Mutating a nanobody against an ArsR family transcriptional regulator

A small, largely helical protein that mixes greasy and charged side chains poses an awkward chemical problem. A binder has to cover nonpolar surface without shutting polar groups away from water and leaving them unpartnered. The target here was an ArsR family transcriptional regulator from the TACK group of archaea, and the binder was a 126-residue nanobody.

Target sequence: MNEEILTNISVIFNALGNPTRLKILKIVSESSRPLHIKAISRMLKMRYTAVYRHVSILKNAGLVTIYEVGRSRVVSIAKPELINELLNFATKLT

Starting nanobody: QVQLQESGGGLVQAGGSLRLSCAASGGTSGIVAMAWFRQAPGKAREFAAGIRWSSGITDYEDSVKGRFTISRDNAKNTMYLQMNSLKPEDTAVYYCAALRGIFPLSLSSESDYNYWGKGTQVTVSS

All structures and effects on binding were computed from predictions of the interface, and none was measured. Every mutation was made in the nanobody, on the running best of the moment. Numbering runs sequentially along each chain and follows no antibody scheme. The starting design had no reliably placed binding pose.

Trial 1 made p.Val32Arg in CDR1, where the valine had no assignable contacts. The variant behaved in the prediction as a compromised binder and was dropped. Its pose was also uncertain, so no contact explained the decline.

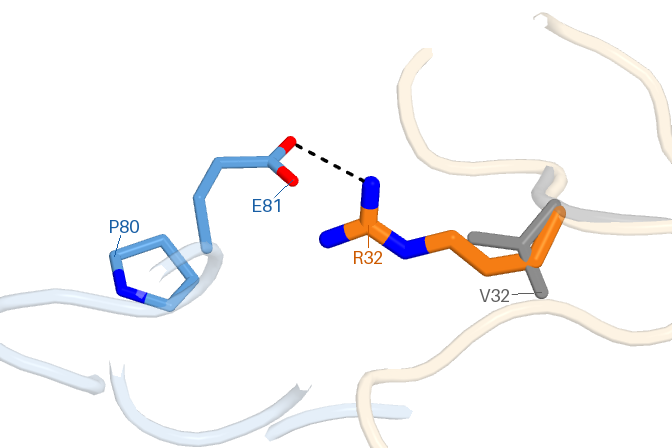
p.Val32Arg near target Pro80 and Glu81, with the old binder laid onto the new pose, the old side chain gray, the new one orange and target residues blue. Each close-up shows one of several predicted models, with close polar atoms joined by dashes; some don't hold up in repeat predictions, and the text doesn't count them.

Trial 2 made p.Ser54Pro in CDR2, again at a residue without known partners. Our model estimated that it left binding about the same, and it was not kept. Proline restricts a loop's backbone, but no dependable pose emerged.

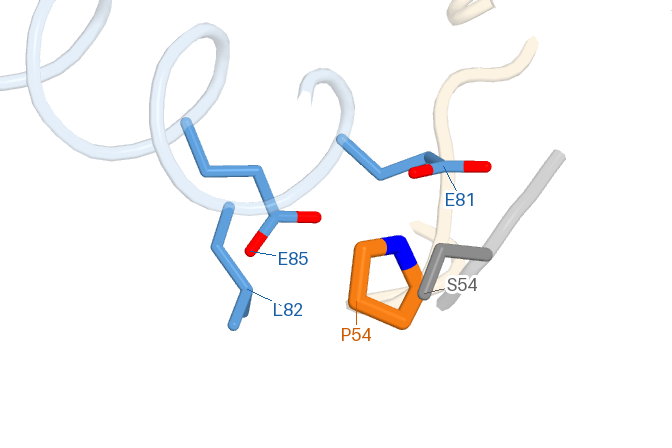
p.Ser54Pro with target Glu81, Leu82 and Glu85.

Trial 3 combined p.Arg52Lys and p.Ser55Val, at CDR2 residues whose contacts were likewise undefined. Once both were introduced, the nanobody became a weaker predicted binder, and the pair was discarded. The pose stayed unresolved, and neither mutation could be singled out.

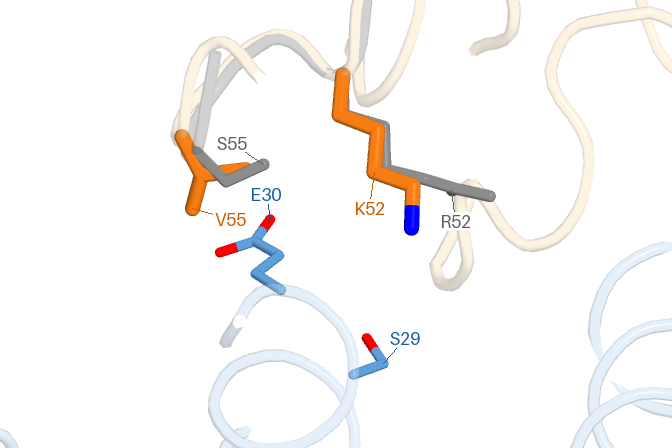
p.Arg52Lys and p.Ser55Val with target Ser29 and Glu30, the old binder laid onto the new pose.

Trial 4 paired p.Leu99Tyr and p.Tyr115Arg in CDR3, where neither original residue had an established contact. After these mutations, the nanobody was predicted to hold the target more tightly, and it became the running best. A defined pose appeared. Tyr99 lay against target Glu30 and hydrogen-bonded to it, while Arg115 hydrogen-bonded to the backbone of Glu30 and to target Ser32. Both new side chains can donate hydrogen bonds, which plausibly suited this oxygen-rich stretch, although their separate contributions were unknown.

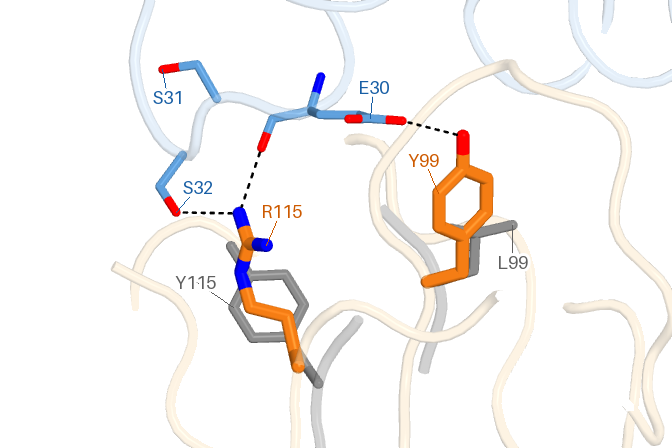
p.Leu99Tyr and p.Tyr115Arg with target Glu30, Ser31 and Ser32.

Trial 5 made p.Gly26Lys in CDR1, at a glycine with no consistent target contact. Versus the running best, the variant was predicted to be the stronger binder, and it was carried forward. Lys26 of the nanobody found no lasting partner either, and its Val32 and Ser54 stopped touching target Glu81. The contacts did not explain the gain.

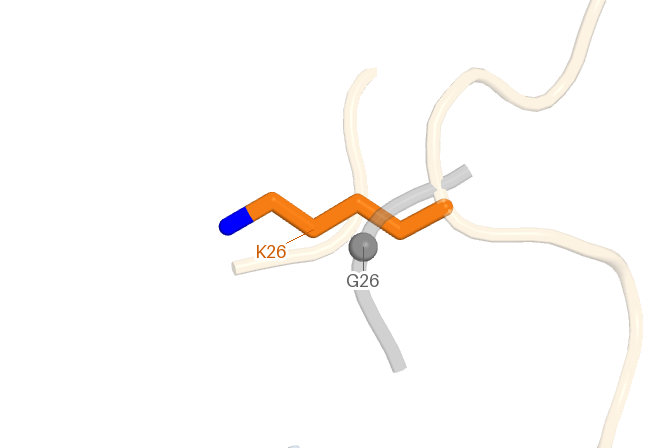
p.Gly26Lys, with no target residue close enough to draw.

Trial 6 made p.Ile102Trp in CDR3. The isoleucine nestled among target Leu25, Ser29, Ile77, Pro80, Ile83, Asn84 and Leu87, and its backbone hydrogen-bonded to Ser29 and Asn84. The variant behaved computationally as a severely compromised binder and was rejected. It could no longer be placed reliably on the target. The broad, rigid indole was probably too large for a mostly nonpolar hollow that accommodated isoleucine.

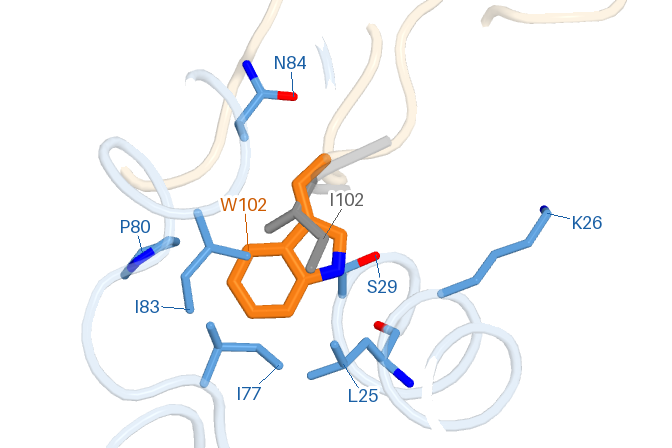
p.Ile102Trp with target Leu25, Lys26, Ser29, Ile77, Pro80, Ile83 and Asn84.

Trial 7 combined p.Tyr99Ala and p.Arg100Phe. Tyr99 had its packing and hydrogen bond with target Glu30, while Arg100 lay along target Glu30, Ser31 and Ser32 and hydrogen-bonded to the Ser31 backbone. Our model estimated that the pair greatly diminished binding, so it was dropped. The defined pose vanished. Neither new side chain can donate a hydrogen bond, a likely handicap on this polar patch, but the loss could not be divided between them.

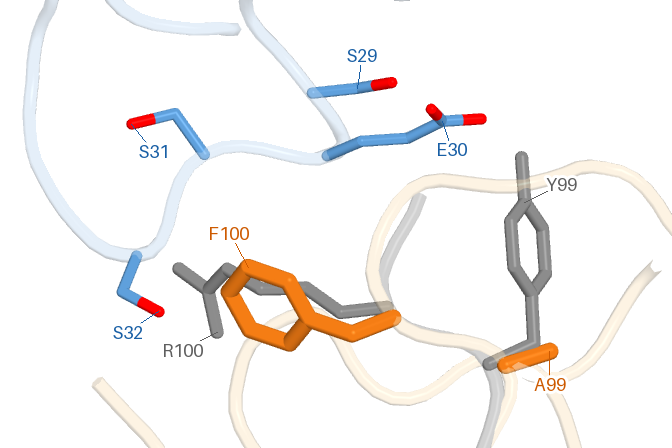
p.Tyr99Ala and p.Arg100Phe with target Ser29, Glu30, Ser31 and Ser32, the variant laid onto the earlier pose.

Trial 8 combined p.Tyr99Ile and p.Gly101Asp, replacing the tyrosine bonded to target Glu30 and a glycine that only grazed target Ser29 and Glu30. With both introduced, the nanobody became a far weaker binder in the model and was set aside. No trustworthy pose remained. Isoleucine lacks the tyrosine's hydroxyl, and aspartate could have placed a negative charge beside Glu30. Either might have been responsible.

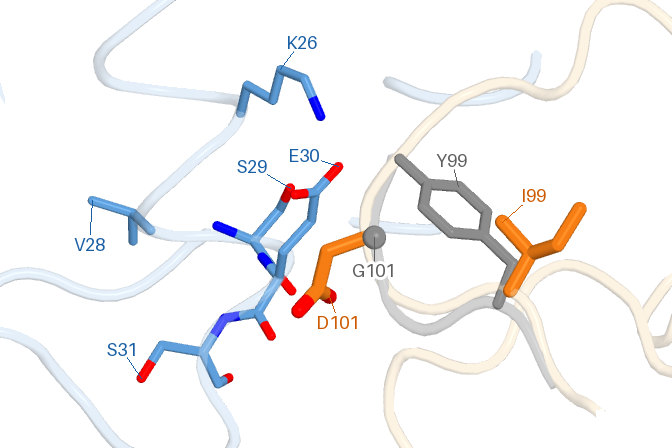
p.Tyr99Ile and p.Gly101Asp with target Lys26, Val28, Ser29, Glu30 and Ser31, the variant laid onto the earlier pose.

Trial 9 made p.Gly101Ala alone, at the same light contact with target Ser29 and Glu30. After this mutation, the nanobody was expected to hold on far more loosely than the running best, and glycine stayed. One added methyl group was enough to leave the pose uncertain. The loop may have passed too close to the target to admit a side chain comfortably, or needed backbone angles that favor glycine.

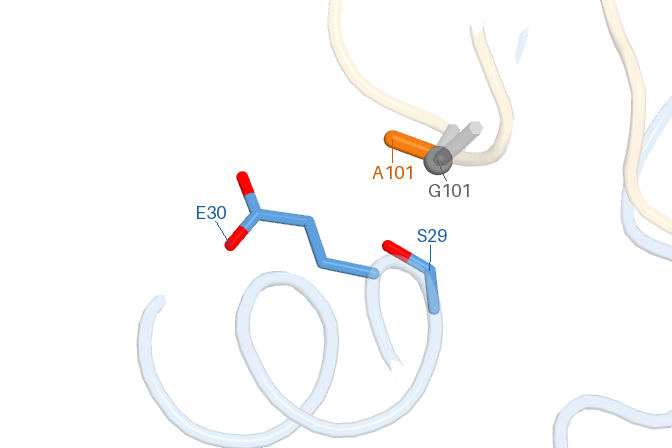
p.Gly101Ala with target Ser29 and Glu30.

Trial 10 returned to p.Val32Arg, with the valine now resting against target Asn84. Versus the running best, this variant was predicted to be much the stronger binder, and it took over. Arg32 kept the Asn84 contact and formed a salt bridge with target Glu81, while the nanobody's Ile102 lost touch with target Leu25. The long, positive side chain apparently reached a carboxylate that valine could not pair with. The same mutation had lowered predicted binding in trial 1, suggesting that it paid off only once the nanobody had a settled pose.

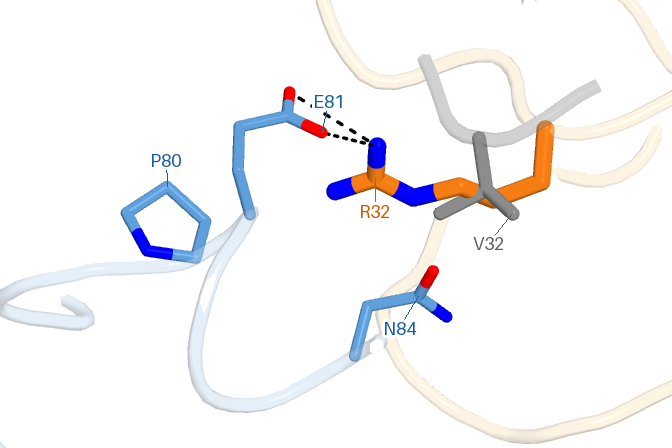
p.Val32Arg with target Pro80, Glu81 and Asn84.

Trial 11 made p.Ile57Ser in CDR2, where the isoleucine had no persistent contact with the target. The variant behaved in the model as roughly equivalent to the running best and was not adopted. Serine made no regular contact either, consistent with a position outside the interface.

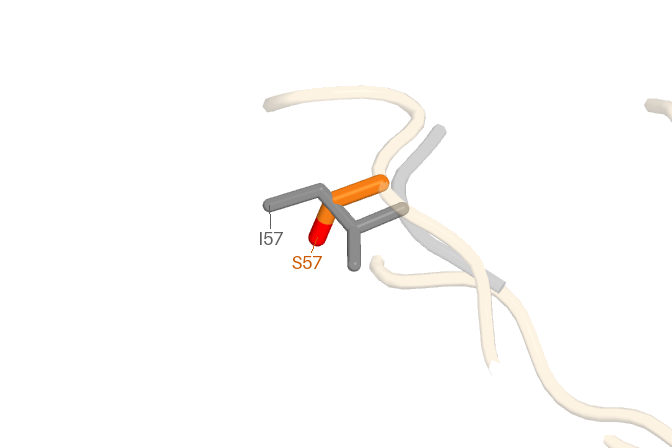
p.Ile57Ser, with no target residue near enough to show.

Trial 12 made p.Gly101Arg, at the glycine brushing target Ser29 and Glu30. Our model estimated that it sharply diminished binding, and it was rejected. The complex lost its defined arrangement. Any attraction to Glu30 was presumably outweighed by crowding or strain in the loop.

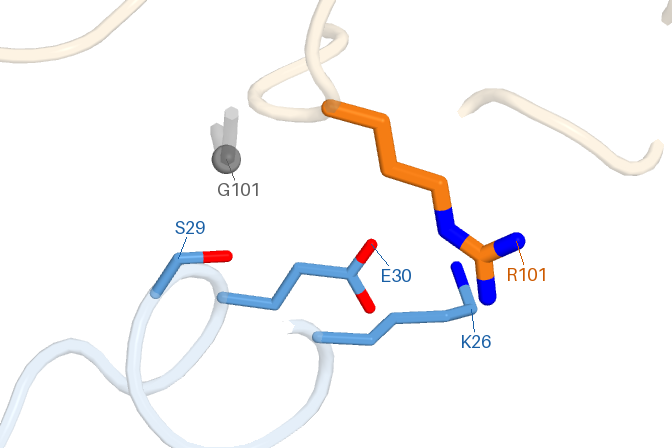
p.Gly101Arg with target Lys26, Ser29 and Glu30, the variant laid onto the earlier pose.

Trial 13 made p.Phe103Ser, removing a CDR3 ring that sat against target Leu22, Leu25, Lys26 and Leu87. Once serine was introduced, the nanobody became a much weaker predicted binder, so phenylalanine was retained. Ser103 only skimmed target Lys26, Glu30 and Asn84. The nanobody's Ile102 gained target Leu25 and Lys26 but lost Ile77, its Arg100 stopped packing against target Glu30, and its Arg32 still touched target Glu81 but without the salt bridge. A small polar side chain probably could not cover the leucines, letting the interface shift.

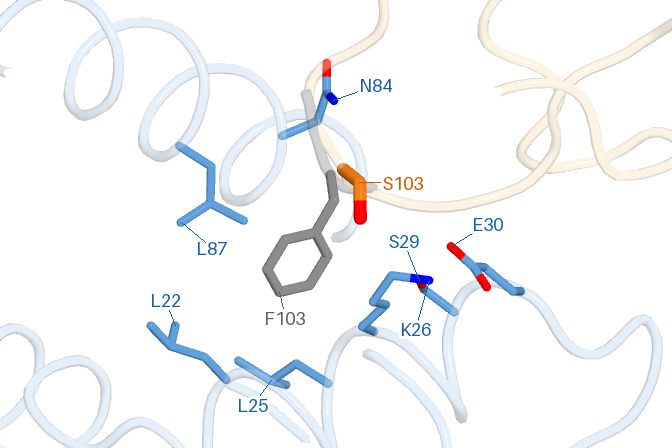
p.Phe103Ser with target Leu22, Leu25, Lys26, Ser29, Glu30, Asn84 and Leu87.

Trial 14 combined p.Arg32Trp and p.Pro104Tyr. Arg32 paired with target Glu81 and touched Asn84, while Pro104 rested on target Leu87, Asn88 and Thr91. After both mutations, the predicted hold was far looser than that of the running best, and neither was kept. Trp32 retained Asn84 but could not make the salt bridge, and Tyr104 retained Asn88 and Thr91 but lost Leu87. The missing charge and the loss of proline's compact, rigid ring could both have contributed.

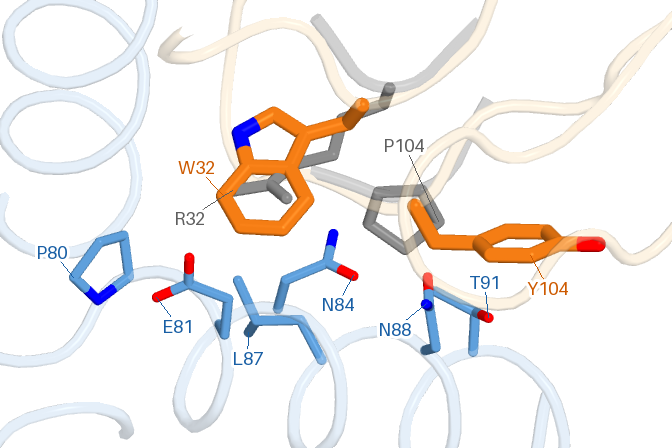
p.Arg32Trp and p.Pro104Tyr with target Pro80, Glu81, Asn84, Leu87, Asn88 and Thr91.

Trial 15 made p.Gly101Ser, again beside target Ser29 and Glu30. Versus the running best, the variant was predicted to be the weaker binder and was dropped. Ser101 hydrogen-bonded to target Ser29, but the nanobody's Tyr99 lost both its packing and its bond with target Glu30, and its Pro104 left target Leu87. The new bond may have partly offset the cost of a side chain here, which would explain a milder decline than with alanine or arginine.

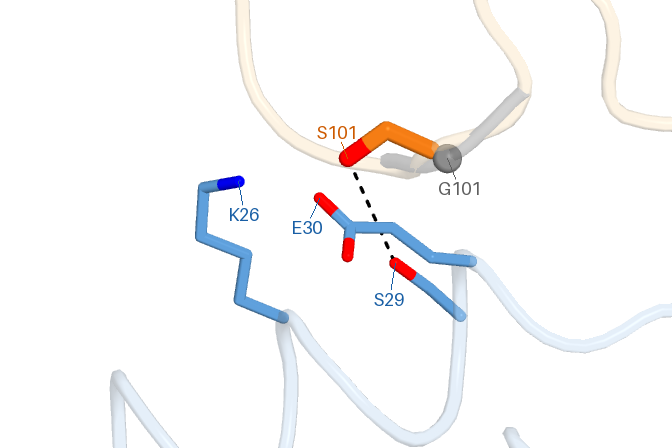
p.Gly101Ser with target Lys26, Ser29 and Glu30.

Trial 16 repeated p.Ile102Trp, now with Arg32 present. The isoleucine contacted target Ser29, Ile77, Pro80, Ile83, Asn84 and Leu87, with backbone bonds to Ser29 and Asn84. The variant behaved in the prediction as a badly compromised binder and was discarded. The pose again became unreliable, suggesting that the added salt bridge could not make up for an oversized residue in the hollow.

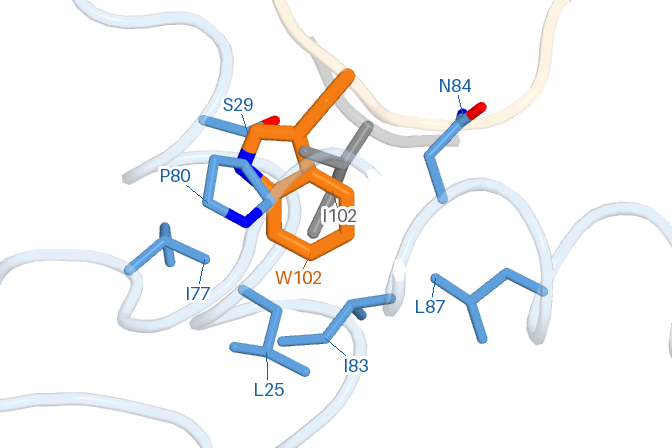
p.Ile102Trp with target Leu25, Ser29, Ile77, Pro80, Ile83, Asn84 and Leu87.

Trial 17 combined p.Gly101His and p.Ile102Val, altering the glycine next to target Ser29 and Glu30 and the isoleucine in the hollow. Our model estimated that the pair greatly diminished binding, and it was not kept. No dependable pose survived. Valine might have underfilled the hollow, but the other results at position 101 suggested that histidine alone could account for the loss.

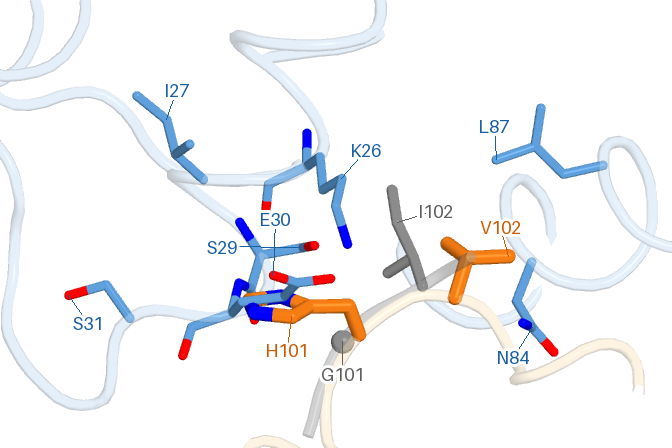
p.Gly101His and p.Ile102Val with target Lys26, Ile27, Ser29, Glu30, Ser31, Asn84 and Leu87, the variant laid onto the earlier pose.

The best design overall came from trial 10 and carried p.Gly26Lys, p.Val32Arg, p.Leu99Tyr and p.Tyr115Arg. It was predicted to bind far better than the start, with a confidently modelled interface that also included a hydrogen bond from the backbone of framework Val2 to target Ser32.

Final nanobody: QVQLQESGGGLVQAGGSLRLSCAASKGTSGIRAMAWFRQAPGKAREFAAGIRWSSGITDYEDSVKGRFTISRDNAKNTMYLQMNSLKPEDTAVYYCAAYRGIFPLSLSSESDYNRWGKGTQVTVSS

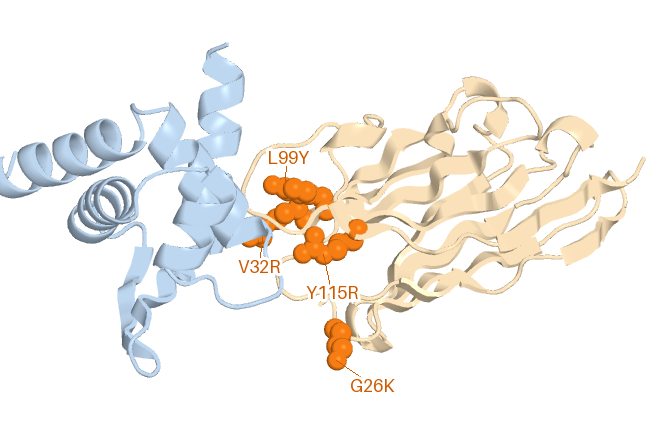
The whole final complex, with the target pale blue, the nanobody pale orange and the side chains that differ from the start as orange spheres.

For this target, the predictions favored a nonpolar CDR3 core with polar partners on either side. The core was a branched aliphatic Ile102 in the hollow by target Ile77, Pro80, Ile83 and Leu87, an aromatic Phe103 over target Leu22, Leu25 and Leu87, and a compact Pro104 by target Leu87, Asn88 and Thr91. On one side, the hydrogen-bond donors Tyr99, Arg100 and Arg115 met the target from Glu30 to Ser32. On the other, a positive Arg32 paired with target Glu81. Support for positions 99, 100, 104 and 115 came only from paired mutations, and the benefit of the nanobody's Lys26 remained unexplained. The predictions argued against every replacement tried for Gly101, against tryptophan at 102 and serine at 103, and against stripping the donors or the positive charge that faced the target's glutamates.